Reading the interface between a minibinder and glycine cleavage system H protein

The surface covered here includes an exposed strand, a neighboring helix bearing a phenylalanine, and a loop with a proline and a leucine side by side. It belongs to the lipoyl-binding domain of glycine cleavage system H protein from Nitratidesulfovibrio vulgaris.

Target sequence: EAVIGITQFAQEQLGDLTFVDLPAVGDTLATGQEMGSVESVKAASELYSPLAGTVSAVNDALSGAPELVNQSPYTDGWMVRVK

Starting minibinder, 69 residues: SLVGEALMQRLESLLASQQEVAAEKDKEVANARFERIDAQRDEVARQLLERGAATISDFSKYNVSVRLQ

Predicted starting complex, target first:
Amino acid sequence: EAVIGITQFAQEQLGDLTFVDLPAVGDTLATGQEMGSVESVKAASELYSPLAGTVSAVNDALSGAPELVNQSPYTDGWMVRVK
Amino acid sequence: SLVGEALMQRLESLLASQQEVAAEKDKEVANARFERIDAQRDEVARQLLERGAATISDFSKYNVSVRLQ
Repeated sequence: EAVIGITQFAQEQLGDLTFVDLPAVGDTLATGQEMGSVESVKAASELYSPLAGTVSAVNDALSGAPELVNQSPYTDGWMVRVK
Repeated sequence: SLVGEALMQRLESLLASQQEVAAEKDKEVANARFERIDAQRDEVARQLLERGAATISDFSKYNVSVRLQ
């Protein structure tokens, strides 16, 4: 099972996130497919899946606490799990 | 510019490498390789921004992390 998020550099460049839009559990993704979006005080960007697969989990905490992506992009700020 | 085009092509190549690493059976080996790919893409993205060849919104496409659990 692969865990998808954004890198340290990406969160630094976006700045403080205010909104994260993620796919639904059960959605099927193709490689390179748009799967959601992020919005910060500086910018908005679309999220693209690096892998094909089925969404097995999403990080529901990001709706109430999008700053987790900035604080811990590789751990608590995880976004989507794909199998 | 030719330099900007080469840097974008390198981002695409690193994305392809990330997809290949996702098939690795050894999770510790895969995750170490993902970390190196992330660092390489982050450096290329930094260079693109310095040269004015990319914008912040390009990086959620190219600077997406993968880790195996």

The binder's C-terminal strand and its flanking residues form backbone hydrogen bonds with target Glu1, Val3, Gly5 and Thr7. Its first helix lies by target Thr31, Pro50 and Leu51, and its second covers target Phe9. Every swap is made in the binder, and each mutant is built from and compared with the running best, initially the starting design. All structures and effects on binding are computed, not measured.

1. What does Ala45Met do in the binder's second helix? Prediction: affinity is essentially unchanged, and the swap is not kept. Alanine rests against target Phe9, whereas the longer methionine only grazes the ring. Elsewhere, binder Leu49 loses Phe9 while binder Phe59 gains target Ala10 and Gln13, so gains and losses may cancel.

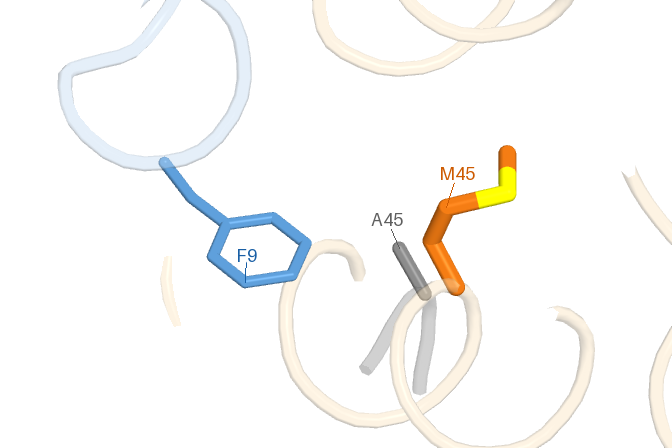
Ala45Met beside target Phe9, with the old side chain in gray, the new one in orange and the target in blue. Here and below, any dashes link polar atoms that lie close in one sampled model; the text follows the consensus of the predictions, so the two can differ.

2. How does Val66Phe fare in the binder's strand? Prediction: the mutant is expected to bind far more weakly, so valine stays. Valine contacts target Pro50, and phenylalanine reaches target Ile4 and Leu51 as well. Those neighbors are hydrophobic, but the ring may be too bulky to fit among them without straining the strand pairing.

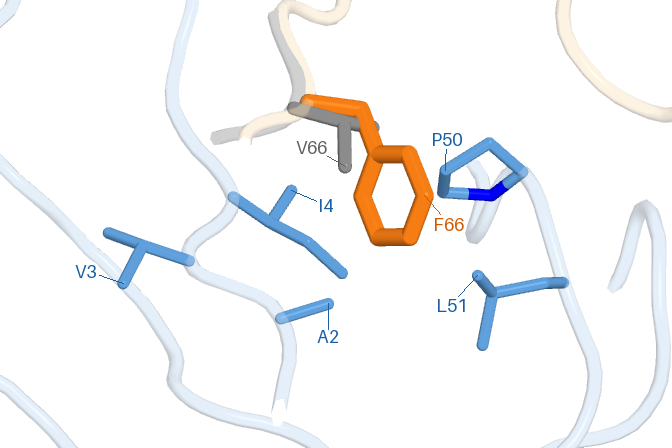
Val66Phe with target Ile4, Pro50 and Leu51.

3. What follows from pairing Leu49Gln in the second helix with Lys61Phe in the loop after it? Prediction: the calculation has no real preference, and neither swap is kept. Gln49 stays against target Phe9 and replaces leucine's nonpolar contact with target Gln13 by a hydrogen bond. Phe61 lies against target Tyr48, as lysine does. Both sites may tolerate either chemistry, though opposing effects could be hidden.

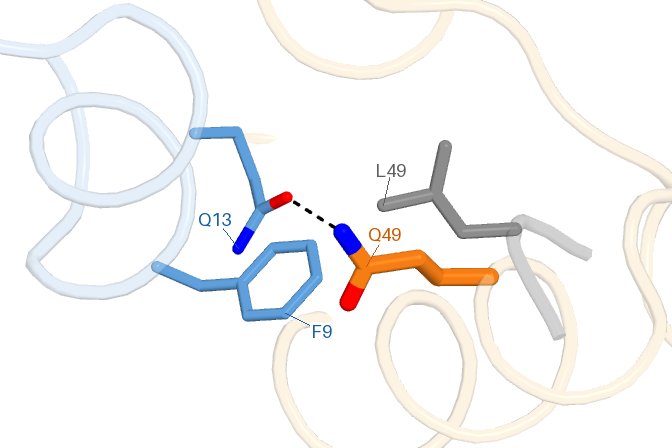
Leu49Gln with target Phe9 and Gln13.

4. Does Asp38Thr, in the second helix, alter binding? Prediction: it is expected to reduce affinity and is dropped. Both side chains touch target Thr7, so the contacts do not explain the loss. Removing the negative charge, or placing a beta-branched residue in a helix, could be responsible.

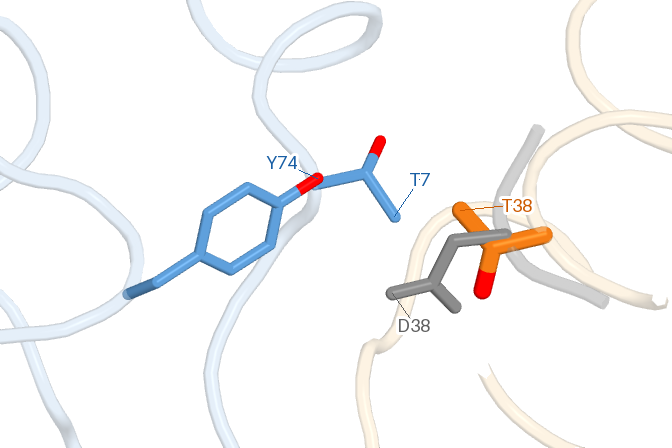
Asp38Thr with target Thr7 and Tyr74.

5. What happens with Val64Trp at the start of the binder's strand? Prediction: the calculation disfavors it, and the starting design stands. Valine touches target Pro50, while tryptophan also spreads over target Gly5, Ile6, Met35, Leu47 and Tyr48 and hydrogen-bonds to the Tyr48 backbone. So large a ring may crowd the place where the chains meet.

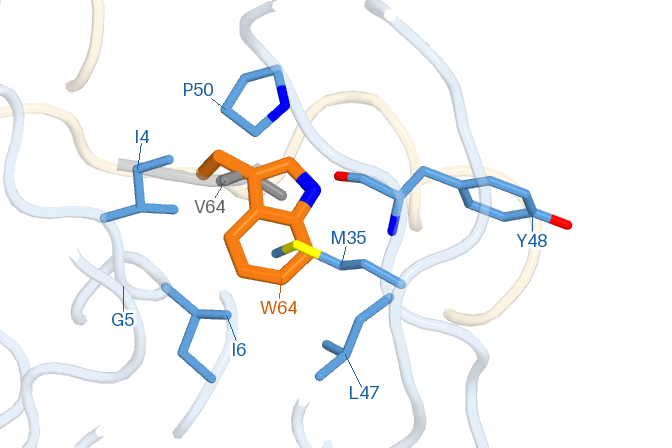
Val64Trp among target Gly5, Ile6, Met35, Leu47, Tyr48 and Pro50.

6. What happens with Val64Ser at the same position? Prediction: the mutant is expected to bind more tightly and becomes the running best. Serine keeps the contact with target Pro50 and hydrogen-bonds to the backbone of target Tyr48, while binder Asp42 gains a bond to the backbone of target Phe9. Tryptophan also bonds to Tyr48, so serine's advantage plausibly lies in offering a polar group with little bulk.

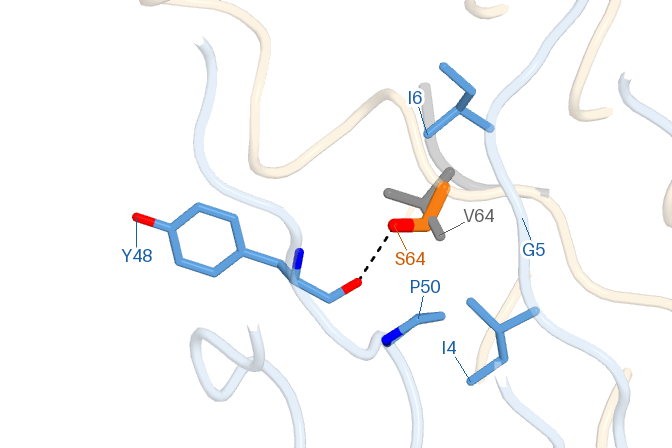
Val64Ser with target Tyr48 and Pro50.

7. Does Arg33Met, in the second helix, make a difference? Prediction: modelled binding stays about level, and arginine is retained. Neither side chain has a lasting contact with the target, which fits the lack of effect. Binder Leu15 slips away from target Pro50 at no evident cost.

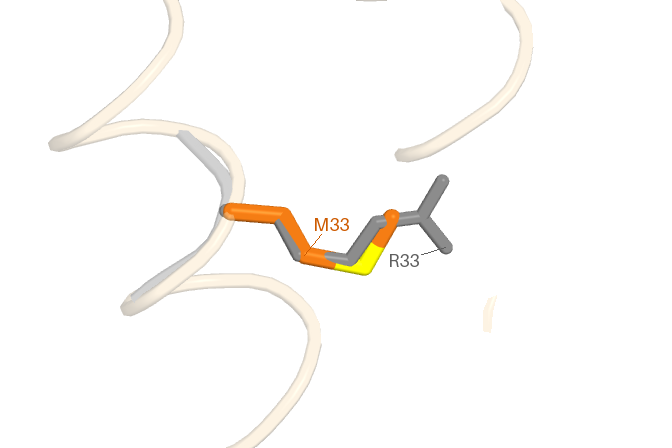
Arg33Met, with no target residue near enough to be drawn.

8. How does the strand respond to Val66Ser? Prediction: the swap is expected to reduce affinity sharply and is discarded. In the running best, valine covers target Pro50 and Leu51, but serine touches only Leu51. Binder Gln19 also gives up its hydrogen bond to the Pro50 backbone and bonds to target Thr31. Taken with the phenylalanine mutant, this suggests that the site needs a nonpolar side chain of modest size.

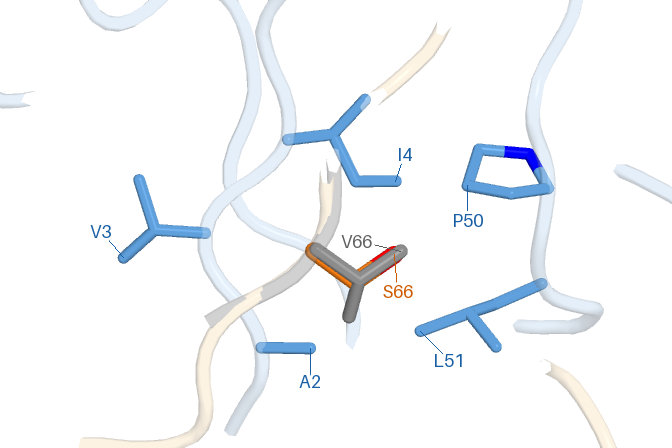
Val66Ser with target Ile4, Pro50 and Leu51.

9. What comes of Gln18Arg in the first helix together with Ile56Pro in the loop? Prediction: the pair is disfavored by the calculation and left behind. Gln18 leans on target Pro50, whereas arginine only brushes Pro50 and Leu51. Ile56 sits against target Gln13 and Leu14, whereas proline scarcely reaches Gln13. Packing thins at both sites, so either swap could be the cause.

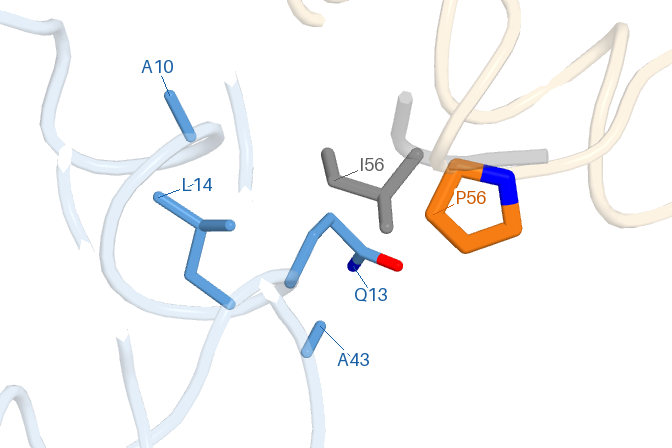
Ile56Pro with target Ala10, Gln13, Leu14 and Ala43.

10. What is the effect of Ser57Trp in the loop with Arg67Trp in the strand? Prediction: much weaker binding is expected, and neither is kept. Trp57 settles against target Ala44, which serine hardly meets. Trp67 preserves the backbone bond to target Val3 and the contact with target Tyr74, and adds packing against target Val3 and Trp78. However, binder Gln19 loses packing against target Pro50, as does binder Val66 against target Leu51. One or both rings may shift the binder off that loop.

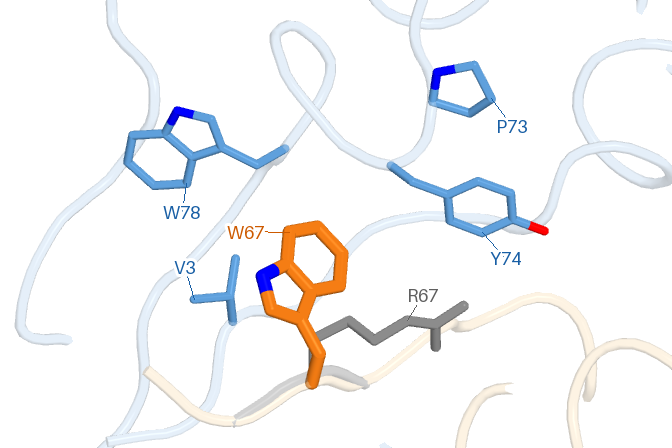
Arg67Trp with target Val3, Pro73, Tyr74 and Trp78.

11. How does Ala45Trp fare in the second helix? Prediction: it is expected to reduce affinity, so alanine stays. Tryptophan extends the contact from target Phe9 to Ala10, but binder Asp42 loses its bond to the Phe9 backbone, and binder Leu15 and Gln19 no longer nestle against target Pro50. Flexible methionine is tolerated here, so rigid bulk may be the difficulty.

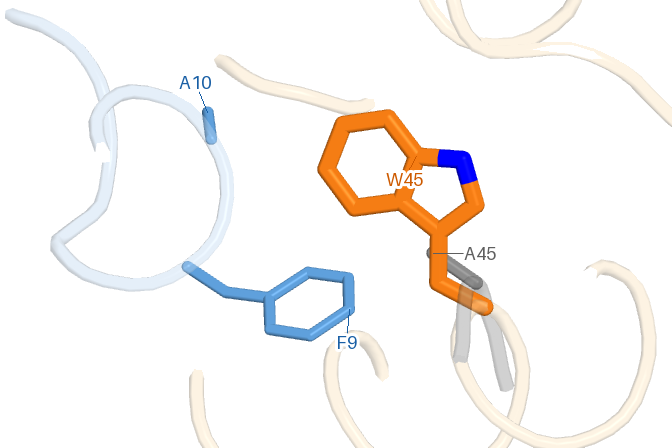
Ala45Trp with target Phe9 and Ala10.

12. What does Ser65Val do within the strand? Prediction: the mutant is expected to bind more weakly and is set aside. Backbone pairing with target Gly5 survives, but the serine hydroxyl's own bond to that backbone is gone. Valine keeps target Tyr74 and adds target Ile6 and Thr7, which apparently fails to compensate. Binder Asp38, Asp42 and Val66 also lose contacts.

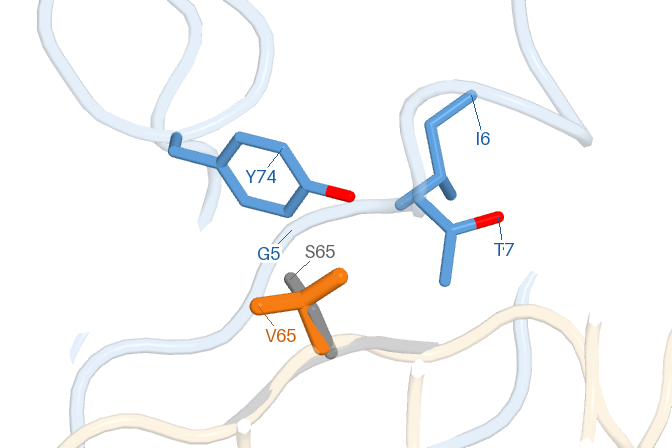
Ser65Val with target Gly5, Ile6, Thr7 and Tyr74.

13. What comes of Gln19Tyr in the first helix together with Ser57Ala in the loop? Prediction: the pair is expected to enhance affinity, and both join Ser64 in the running best. Tyrosine gives up glutamine's hydrogen bond to the backbone of target Pro50 but lies across target Gly32 as well as Thr31 and Pro50. Ala57 loses a marginal contact with target Ala44, and binder Asp42 loses its bonds to target Thr7 and Phe9. A flat ring covering these loops is a plausible source of the gain, though neither swap is tested alone.

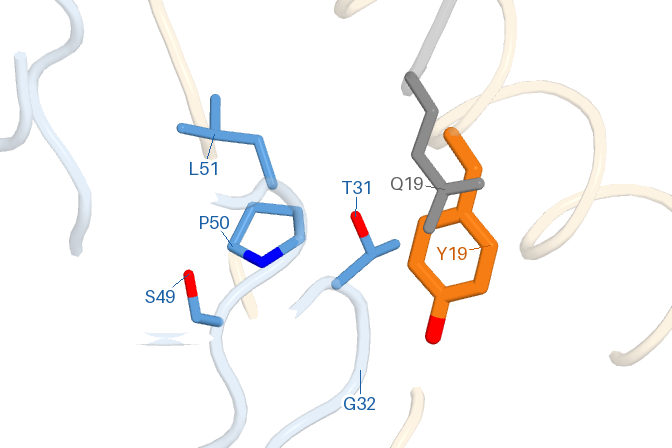
Gln19Tyr with target Thr31, Gly32 and Pro50.

14. How do Asn63Asp, just before the strand, and Leu68Ile, near its end, act together? Prediction: the calculation disfavors them, and the running best is unchanged. Asp63 keeps the backbone bond to target Thr7 and the contact with target Ala10, but loses target Ile6. Ile68 touches target Ala2 as leucine does. A charge in the largely nonpolar setting of position 63 may be costly, although the pair does not isolate it.

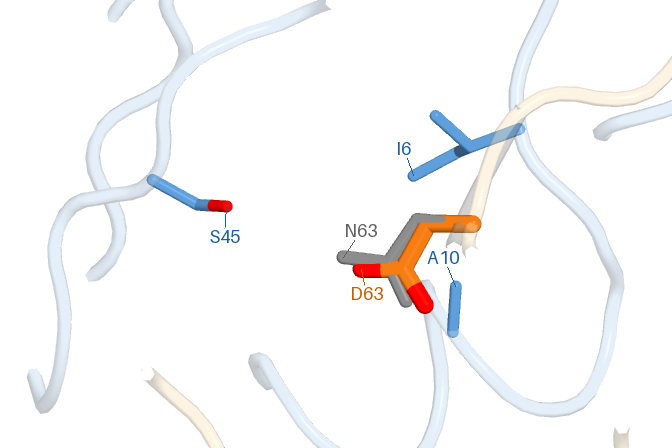
Asn63Asp with target Ile6, Ala10 and Ser45.

15. How do Asp38Glu in the second helix and Asn63Leu before the strand act together? Prediction: the calculation favors them, and this mutant becomes the running best. Glu38 still touches target Thr7, while Leu63 keeps the Thr7 backbone bond and target Ala10 but loses target Ile6. Binder Asp42 regains its bond to Thr7, and binder Ile56 meets target Leu14. Binder Ser64 trades its bond to target Tyr48 for contact with target Pro50. Leucine may suit its nonpolar neighbors and glutamate its helix, but the credit cannot be divided.

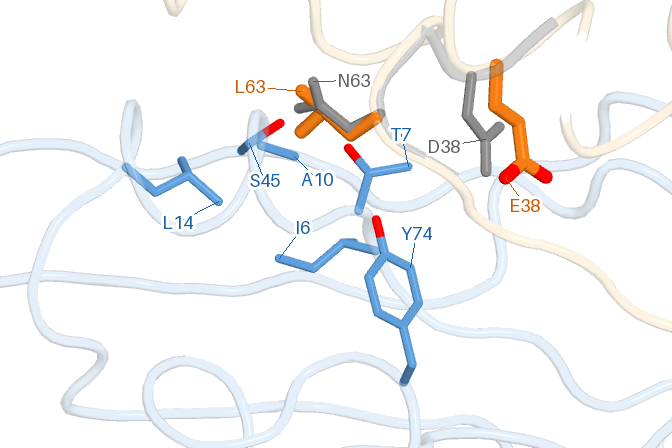
Asn63Leu and Asp38Glu with target Ile6, Thr7, Ala10 and Leu14.

16. Do Arg67Lys and Leu68Ile, neighbors in the strand, alter binding? Prediction: computed affinity is much the same, and neither is adopted. Lys67 maintains the backbone bond to target Val3, and Ile68 the contact with target Ala2. Both swaps conserve side-chain character, which is probably enough where the backbone does much of the work.

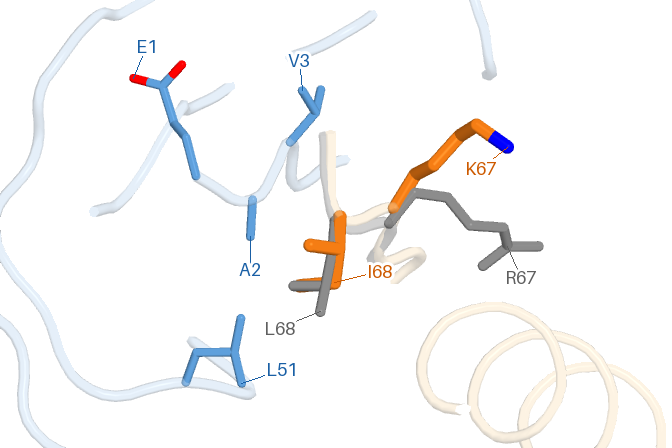
Arg67Lys and Leu68Ile with target Glu1, Ala2, Val3 and Leu51.

17. What follows from Leu63Val and Leu68Phe, at opposite ends of the strand? Prediction: the mutant is expected to bind far more weakly and is dropped. Val63 retains leucine's contacts and adds target Ile6, while Phe68 reaches beyond target Ala2 to Leu51. Binder Ser64 loses target Pro50, but the contacts do not readily explain so large a fall. Crowding by the ring or a poorer fit of valine could contribute.

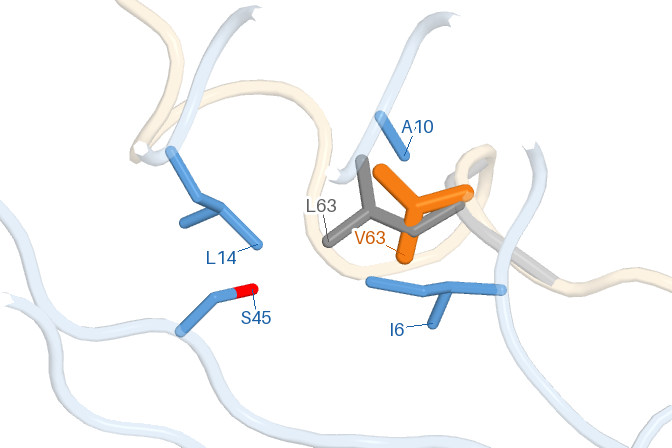
Leu63Val with target Ile6, Ala10, Leu14 and Ser45.

18. What do Arg41Lys and Ala45Ser do in the second helix? Prediction: together they are expected to reduce affinity, and neither is kept. Lysine loses arginine's faint contact with target Thr7, while serine remains against target Phe9. A hydroxyl may suit that aromatic surface, and the helix itself, less well than alanine does, but either swap could matter.

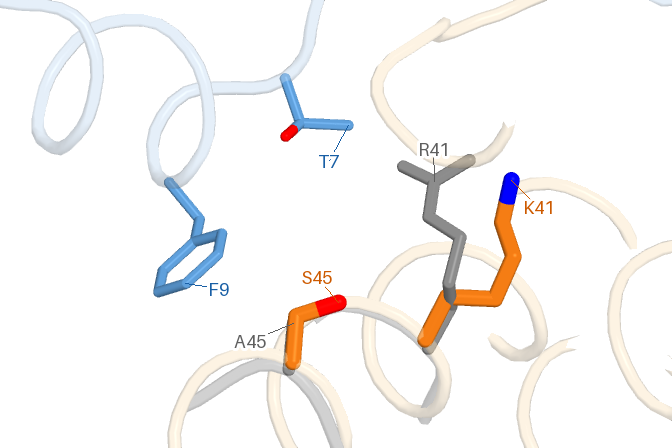
Ala45Ser and Arg41Lys with target Thr7 and Phe9.

The overall best is mutant 15, which carries Gln19Tyr, Asp38Glu, Ser57Ala, Asn63Leu and Val64Ser. It is predicted to bind far more tightly than the starting design, and its interface is modelled with confidence.

Final sequence: SLVGEALMQRLESLLASQYEVAAEKDKEVANARFERIEAQRDEVARQLLERGAATIADFSKYLSSVRLQ

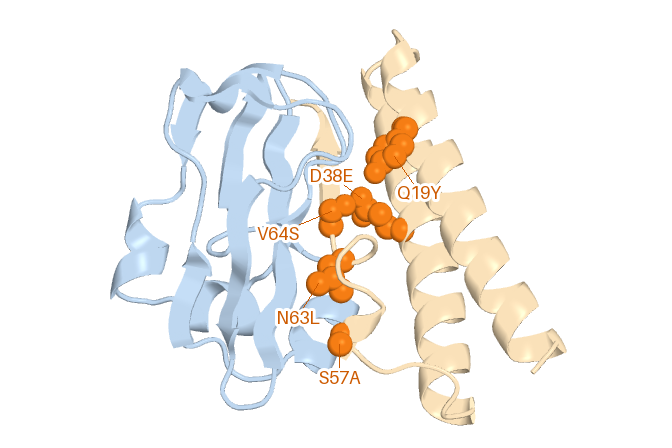
The final complex, with the target in pale blue, the binder in pale orange and the side chains that differ from the start as orange spheres.

For this target, the predictions favor a binder whose residues 63 to 69 pair with the target backbone from Thr7 to Glu1. Along that stretch they prefer small, polar serines at 64 and 65, and a compact, nonpolar valine at 66 against target Pro50 and Leu51. Leucine at binder position 63 beside target Ala10, tyrosine at 19 over target Thr31, Gly32 and Pro50, and glutamate at 38 by target Thr7 are also favored, each as part of a pair of swaps. Binder Asp42, Ala45 and Arg46 cover target Phe9, while binder Leu49 and Ile56 supply nonpolar contact around target Gln13 and Leu14.

The calculations disfavor large aromatic rings at binder positions 45, 64 and 66, as well as threonine at 38, valine at 65 and serine at 66. With less certainty, because they appear only in pairs, they also argue against proline at 56, aspartate at 63 and bulky rings at 57, 67 or 68. Along the paired strand especially, predicted affinity seems to depend more on a side chain's size and polarity than on how much of the target it touches.